Designing an antibody against a CopG family regulator

A phenylalanine on a helix, with a proline beside it and glutamates close by, is the most distinctive residue of this site. It belongs to the target, a bacterial CopG family transcriptional regulator, and the binder is an antibody Fv.

Target sequence: MSKHEEIHEAAQRVEVPLSDYMVRLFAEELPFVDSMSRGRIYELLREHKAAGKPEITSQEELPAEIRELMDL

Starting design: VH: EVKLVESGGDLVKPGGSLKLSCAASGFTFGDYIMSWVRQTPDKRLEWVATIKRDSSKTYYPDSVKGRFTISRDNAKNTLYLQIDSLKSEDTAIYFCARHSRSGGSLYWGQGTSVTVSS VL: DIVMTQSPATLSVTPGDRVSLSCRASQTIGRSLHWYQQKSHESPRLLIKFASTLESGIPSRFSGSGSGSDFTLSINSVEPEDVGVYYCQNGYEVPFTFGGGTKLEIK

Here is the predicted structure of the unmutated complex.
């Protein structure tokens, strides 16, 4: 089973600039994040990709706002 | 072998308190989000608490918020549930549960029985 | 809260039968649906995660399908050891909610 098939549905709808490790972390954490915050997280991930920034491979690489919204 | 062994269940009167424990072994306890889930006598399952790996955040359904307190001691590989102001509705088997690292799904312990009766 | 509704409440079957158990969520949960088996006097055991991914050690006669709000657990040839109660779980968001269960029994 692909690691991407285990991520949260909303994250799967947005092509995400996340490593396999981070996809698993998001799948674990997103059930605890309210729907408005999830929407904002997806916006920020989309902006990250659109800006051509490198794939996020660790918690330390997460944009600060995403870390705050996920309580990481 | 992954093991979760709960203890501390008892017969108590309404308004009483209990502290449940869950001894974890066979995995790196501090790497996992942990929960308590209860099964009432009618066999229904109800999630009642979750704690993040470092205890930075806890979550409860409205039915138990303010009365239940989840905690963990990662040095002792132990999860706890303090249950205060017990009601007859709290009668259940209480399971310690480990979250999967991919999210959402649970590995269950053996359970410990709590009966609230006057 | 996401309400999980299982049907039927009880299935009485003969060994070898193919059976399907239904689970419906009150709102879309994508594929964040997990299935558990609970045998008499035991704790629940994870069977299927994310609607269709079979957990390690679970016999291949078990399978899951669906996405969104309608999900099915299938057993393609029921064995006597499959007697028990089957629960679906919303894993999409807290509160994590469970269906009321489907009791599988042998005639």
């Amino acid at each position: 089973m692909s690691k991407h098939e285990e991520i949260h549905e909303a994250a799967q709808r947005v092509e995400v600039p996340l490593s396999d490790y981070m996809v698993r972390l998001f799948a674990e954490e997103l059930p605890f994040v309210d729907s408005m915050s999830r929407g904002r997280i997806y916006e920020l991930l989309r902006e990250h990709k659109a800006a051509g920034k490198p794939e996020i491979t660790s918690q330390e690489e997460l944009p600060a706002e995403i870390r705050e919204l996920m309580d990481l | 072998e992954v093991k979760l062994v709960e203890s501390g269940g008892d017969l108590v009167k309404p308004g009483g308190s209990l502290k449940l424990s869950c001894a974890a072994s066979g995995f790196t306890f501090g790497d996992y989000i942990m929960s308590w889930v209860r099964q009432t006598p009618d066999k229904r399952l109800e999630w009642v608490a979750t704690i993040k790996r470092d205890s930075s955040k806890t979550y409860y359904p409205d039915s138990v918020k303010g009365r239940f307190t989840i905690s963990r001691d990662n040095a002792k590989n132990t999860l706890y549930l303090q249950i205060d102001s017990l009601k007859s509705e709290d009668t259940a088997i209480y399971f310690c549960a480990r979250h999967s690292r991919s999210g959402g799904s649970l590995y269950w312990g053996q359970g410990t029985s709590v009966t609230v009766s006057s | 809260d996401i309400v999980m509704t299982q049907s039927p409440a009880t299935l009485s079957v003969t060994p070898g039968d193919r059976v399907s158990l239904s689970c419906r969520a009150s709102q879309t949960i994508g594929r964040s649906l997990h299935w558990y088996q609970q045998k008499s006097h035991e704790s629940p055991r994870l069977l299927i995660k994310f609607a269709s991914t079979l957990e390690s050690g679970i016999p291949s006669r078990f399978s899951g399908s669906g996405s969104g709000s309608d999900f099915t657990l299938s057993i393609n040839s029921v064995e006597p050891e499959d007697v028990g109660v089957y629960y679906c779980q919303n894993g999409y968001e807290v509160p994590f909610t469970f269906g009321g269960g489907t009791k599988l029994e042998i005639k």

Numbering runs sequentially along each chain and follows no antibody scheme. At the start, heavy-chain I33, T50 and Y59 and light-chain V94 and F96 surround target F32, while heavy-chain K52 and R53 form salt bridges with target glutamates. Every structure and every change in binding here is computed, not measured.

1. Q: How would light-chain I29P change the interaction with the target? A: It is predicted to make little difference. Neither isoleucine nor proline keeps a steady target contact from this CDR-L1 position, which may be why the more rigid residue is tolerated. The starting design remains the running best.

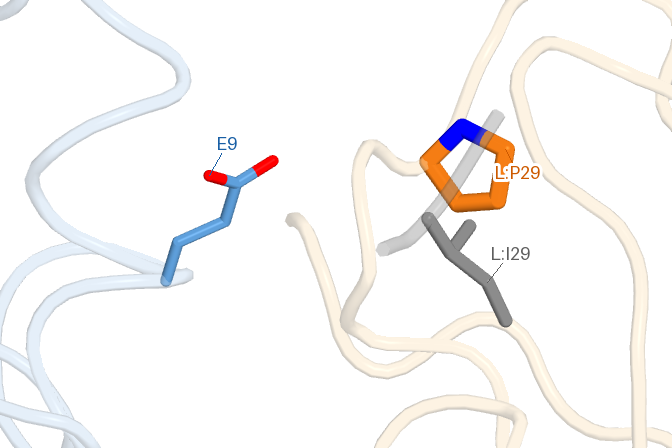
Light-chain I29P is shown near target E9, with the old side chain gray, the new one orange and the target residue blue. Each close-up shows one of several predicted models, with close polar atoms joined by dashes; the text follows the consensus of the predictions, so the two can differ.

2. Q: Is the mutant with light-chain S32A and F96V a stronger binder than the running best? A: No, it is predicted to be weaker. S32 in CDR-L1 has no lasting contact, but F96 in CDR-L3 rests against target P31 and F32. Losing that ring is a plausible cause, though the mutant cannot be placed reliably and the two effects cannot be separated.

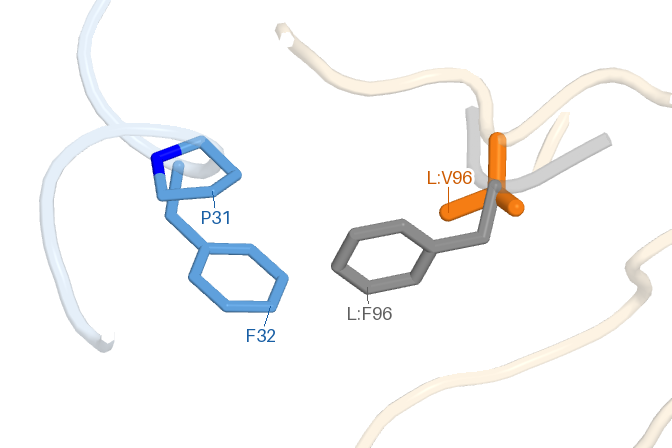
Light-chain F96V is shown with target P31 and F32.

3. Q: Would light-chain G30S strengthen how the binder grips the target? A: No, predicted binding stays roughly where it was. The CDR-L1 glycine only grazes target E9, and serine finds no steady partner on the target for its hydroxyl.

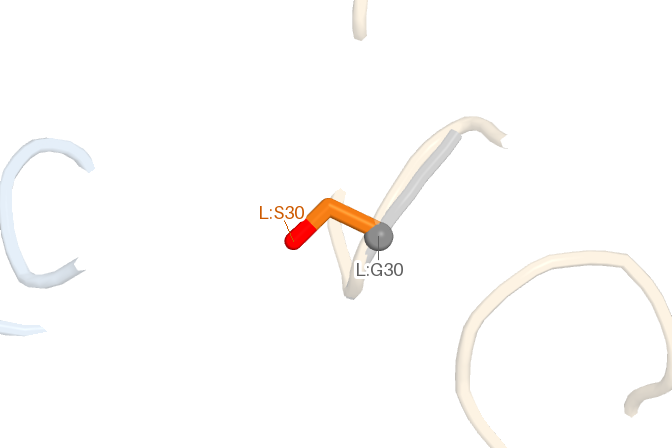
Light-chain G30S is shown with the old binder laid onto the new pose and no target residue close enough to draw.

4. Q: What's the binding verdict on heavy-chain K52M? A: Indifferent, with no real change predicted. In CDR-H2, lysine forms a salt bridge with target E29 and a hydrogen bond to the target M70 backbone. Methionine instead leans on target F32, which heavy-chain I33 releases. Heavy-chain K57 takes over the bridge to E29, perhaps offsetting the lost charge.

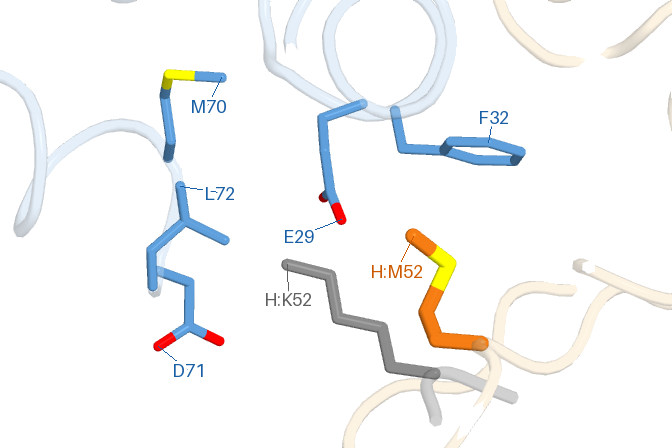
Heavy-chain K52M is shown with target E29, F32, M70, D71 and L72.

5. Q: How would light-chain G30N change the interaction? A: The prediction is that it likely wouldn't. Asparagine, like glycine, only brushes target E9, and light-chain Y92 loses its packing against target H8 at no evident cost. As with serine, a small polar side chain seems to add little here.

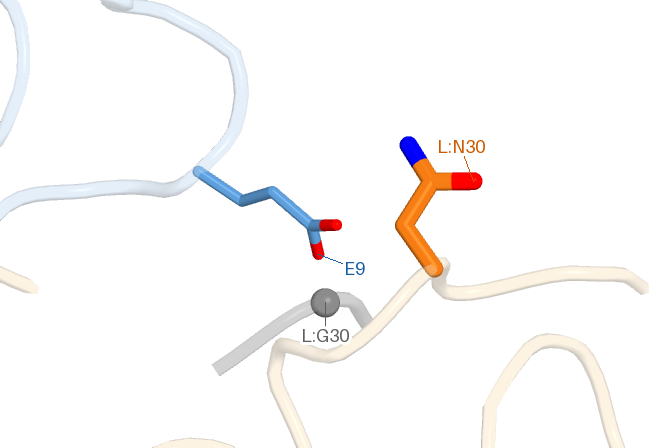
Light-chain G30N is shown with target E9.

6. Q: Does the mutant with heavy-chain G103R and light-chain S32V bind more strongly than the running best? A: No, its computed binding is weaker. The glycine, in CDR-H3, skims target A27 and E28, while the serine has no regular contact. Arginine might seem suited to an acidic neighborhood, but no trustworthy complex emerges, so contacts cannot show which mutation is responsible.

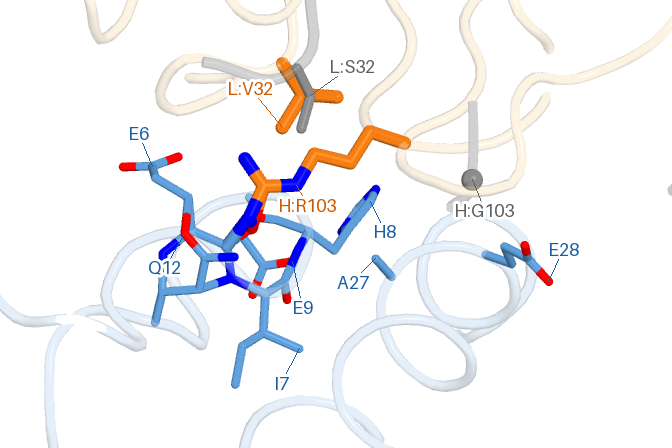
Heavy-chain G103R and light-chain S32V are shown with target E6, I7, H8, E9, Q12, A27 and E28.

7. Q: Would heavy-chain S102G strengthen the grip? A: Yes, it strengthens predicted binding. The CDR-H3 serine lightly contacts target E6, R24, A27 and E28, and glycine stays near all but E6. No new contact explains the gain, although dropping the side chain may let the loop settle more comfortably against the helix. This mutant becomes the running best.

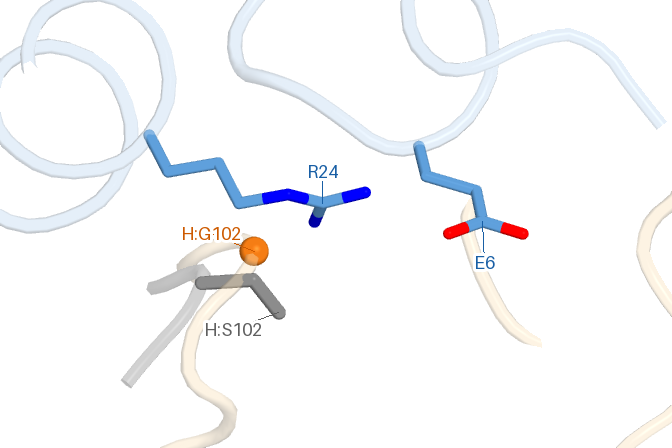
Heavy-chain S102G is shown with target E6 and R24.

8. Q: What's the verdict on heavy-chain I33L? A: Indifferent, as modelled binding hardly moves. Both residues pack against target E28 and F32 from CDR-H1. They are hydrophobic and equal in size, and the position apparently accepts either branching pattern. Isoleucine stays.

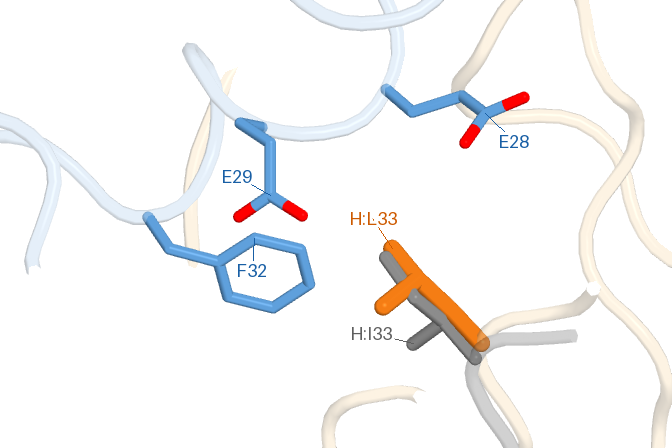
Heavy-chain I33L is shown with target E28, E29 and F32.

9. Q: How would heavy-chain G102Y with light-chain F96L change the interaction? A: It is expected to weaken it greatly. Tyrosine adds bulk where glycine skims target R24, A27 and E28, and leucine removes the aromatic ring lying against target P31 and F32. Either could hurt, but with no dependable pose the cause stays open.

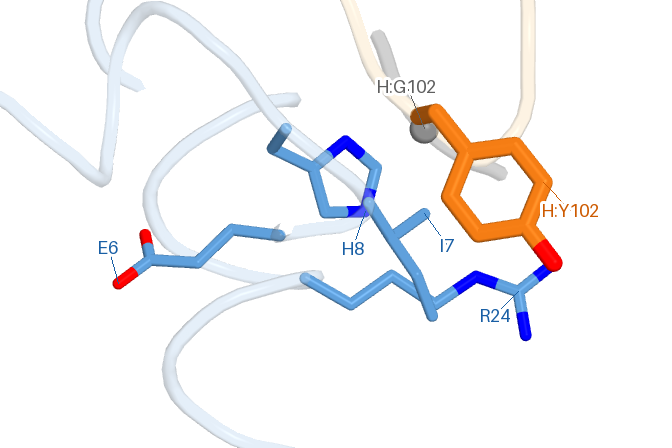
Heavy-chain G102Y is shown with target E6, I7, H8 and R24.

10. Q: Is the heavy-chain G102H mutant a stronger binder than the running best? A: No, it is predicted to be weaker. Where glycine makes only light contact, histidine hydrogen-bonds to target E6 and packs against E6 and R24. Light-chain K49 also gains a salt bridge with target E6, and light-chain T53 a hydrogen bond to target E5. These additions do not explain the loss; possibly the larger side chain strains the loop's fit.

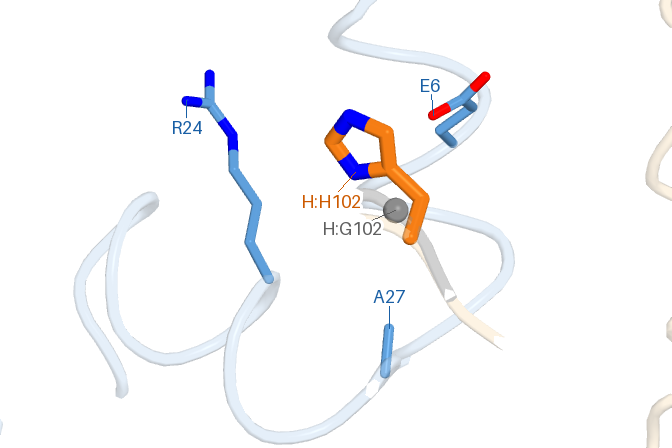
Heavy-chain G102H is shown with target E6, R24 and A27.

11. Q: Would heavy-chain R101K tighten the binder's hold? A: No, computed binding stays about level. The CDR-H3 arginine forms a salt bridge with target E28, which lysine scarcely reaches. Keeping a positive charge nearby may be enough. The running best retains arginine.

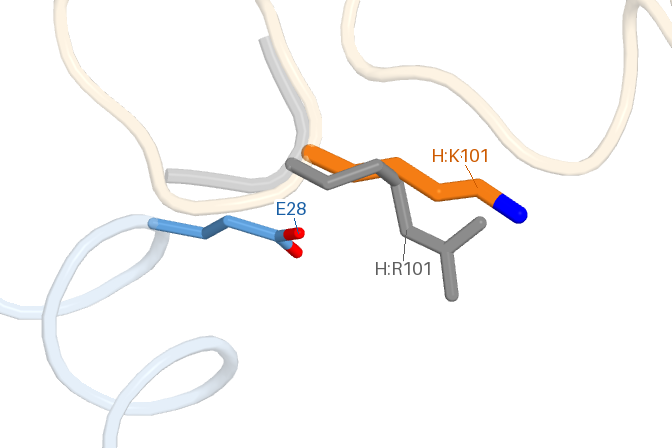
Heavy-chain R101K is shown with target E28.

12. Q: What's the binding verdict on heavy-chain T50R and G102W together? A: Unfavorable, with far weaker binding predicted. T50 in CDR-H2 sits against target F32, and G102 lies along target R24, A27 and E28. The mutant has no reliable placement, so a charge beside F32 and crowding by tryptophan are both only possible explanations.

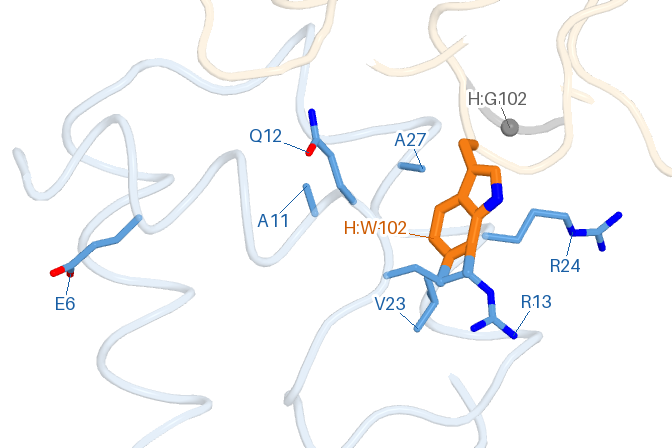
Heavy-chain G102W is shown with target E6, A11, Q12, R13, V23, R24 and A27.

13. Q: How would heavy-chain G103D with light-chain F50Q change the interaction? A: It is predicted to strengthen it. Aspartate, like glycine, only grazes target A27 and E28, while the CDR-L2 position trades a faint contact with target E6 for one with A27. The pose shifts, and heavy-chain R101 and G102 gain backbone hydrogen bonds to target R24 and E28, respectively. An acid near a glutamate offers no obvious attraction, so the benefit may come from how the loop sits. Both mutations enter the running best.

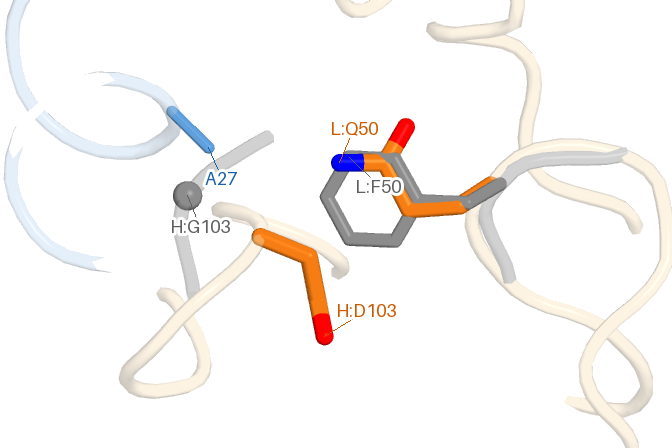
Heavy-chain G103D and light-chain F50Q are shown with target A27, the old binder laid onto the new pose.

14. Q: Is the light-chain Q50F mutant a stronger binder than the running best? A: No, the two are predicted to be equivalent. Either residue just brushes target A27. Since restoring phenylalanine makes little difference, heavy-chain G103D probably accounts for the preceding gain. Glutamine is kept.

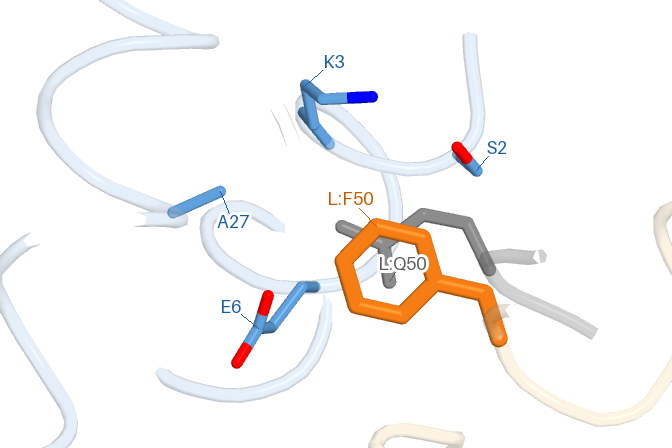
Light-chain Q50F is shown with target S2, K3, E6 and A27.

15. Q: Would heavy-chain T50L strengthen the grip? A: No, it greatly weakens the modelled grip. Leucine packs against target F32 as threonine does, but heavy-chain K52 now also meets that ring and loses its hydrogen bond to the target M70 backbone. Heavy-chain R101 loses its backbone hydrogen bond to target R24. Leucine may be too large for the pocket, disturbing the fit around it.

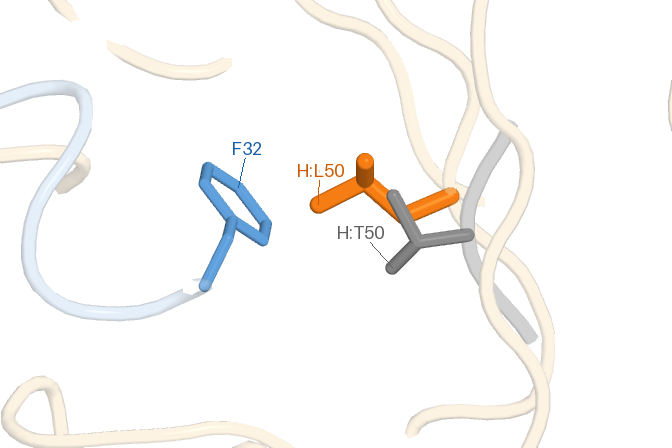
Heavy-chain T50L is shown with target F32.

16. Q: What's the verdict on light-chain Y92I and F96Y? A: Unfavorable, with weaker binding expected. In CDR-L3, Y92 rests against target R38 in the running best, whereas isoleucine merely grazes target P31. Tyrosine at 96 keeps the packing with target P31 and F32, but heavy-chain R101 loses its backbone hydrogen bond to target R24. Either the lost R38 contact or a hydroxyl in a hydrophobic pocket could be responsible.

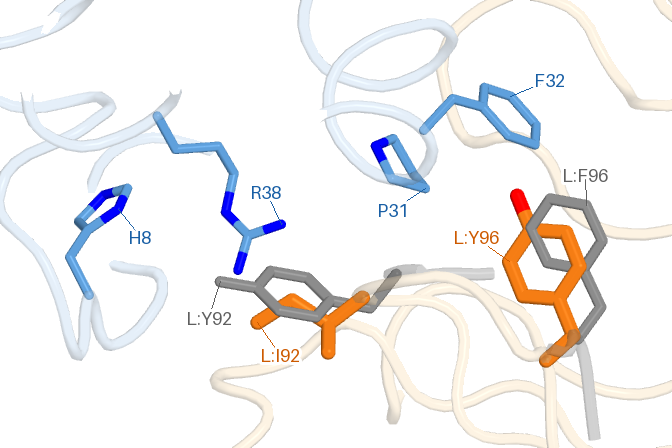
Light-chain Y92I and F96Y are shown with target H8, P31, F32 and R38.

17. Q: How would heavy-chain G104S change the interaction? A: It would strengthen it, by prediction. The CDR-H3 glycine has no steady target contact, while serine lightly meets target A27 and P31. It may fill a small gap or steady the loop, though such faint contacts settle little. The mutation joins the running best.

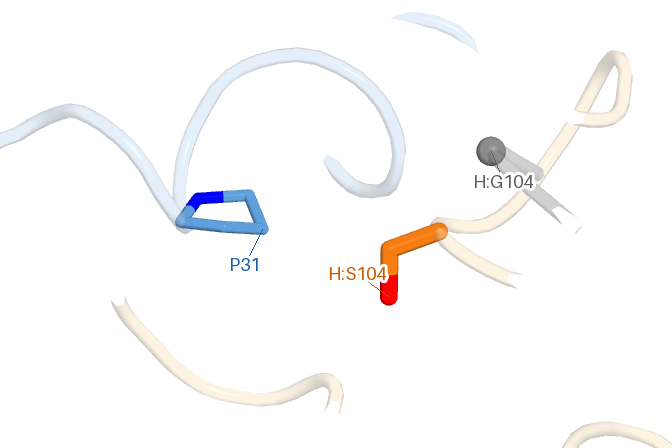
Heavy-chain G104S is shown with target P31.

The best design overall carries heavy-chain S102G, G103D and G104S and light-chain F50Q. Its predicted binding is far better than that of the starting design, and its interface is modelled with moderate confidence.

Final design: VH: EVKLVESGGDLVKPGGSLKLSCAASGFTFGDYIMSWVRQTPDKRLEWVATIKRDSSKTYYPDSVKGRFTISRDNAKNTLYLQIDSLKSEDTAIYFCARHSRGDSSLYWGQGTSVTVSS VL: DIVMTQSPATLSVTPGDRVSLSCRASQTIGRSLHWYQQKSHESPRLLIKQASTLESGIPSRFSGSGSGSDFTLSINSVEPEDVGVYYCQNGYEVPFTFGGGTKLEIK

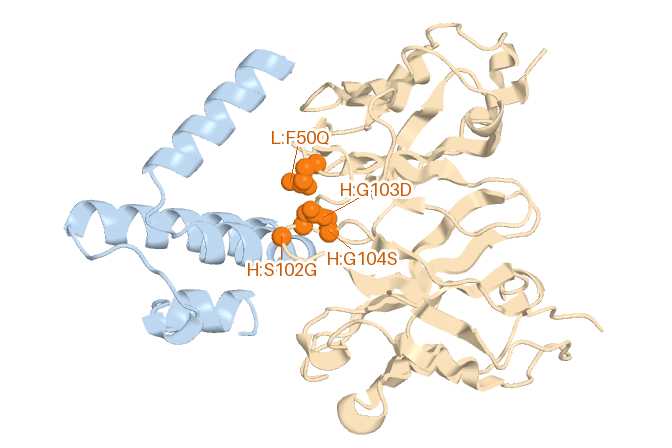
The whole final complex is shown with the target pale blue, the binder pale orange and the side chains that differ from the start as orange spheres.

The predictions favor a snug, largely hydrophobic pocket for target F32, built from heavy-chain I33, T50 and Y59 and light-chain V94 and F96, with the last two also engaging target P31. Heavy-chain position 33 accepts isoleucine or leucine, but heavy-chain position 50 fares far better with threonine than with the larger leucine. Light-chain F96 and Y92, the latter against target R38, seem worth keeping, although their replacements appear only in paired mutations.

Beside the pocket, the modelled interface meets target E28 and E29 with positive charge from heavy-chain K52, R53 and R101. An individual salt bridge appears dispensable when a positive side chain remains nearby. Light-chain positions 29, 30 and 50 respond little to the residues tried.

The predicted gains center on CDR-H3, where glycine, aspartate and serine at heavy-chain 102 to 104 lie lightly along the target helix, with a backbone hydrogen bond from G102 to target E28. The predictions favor keeping that stretch compact and avoiding bulk at heavy-chain 50 and 102, even where a larger side chain adds contacts.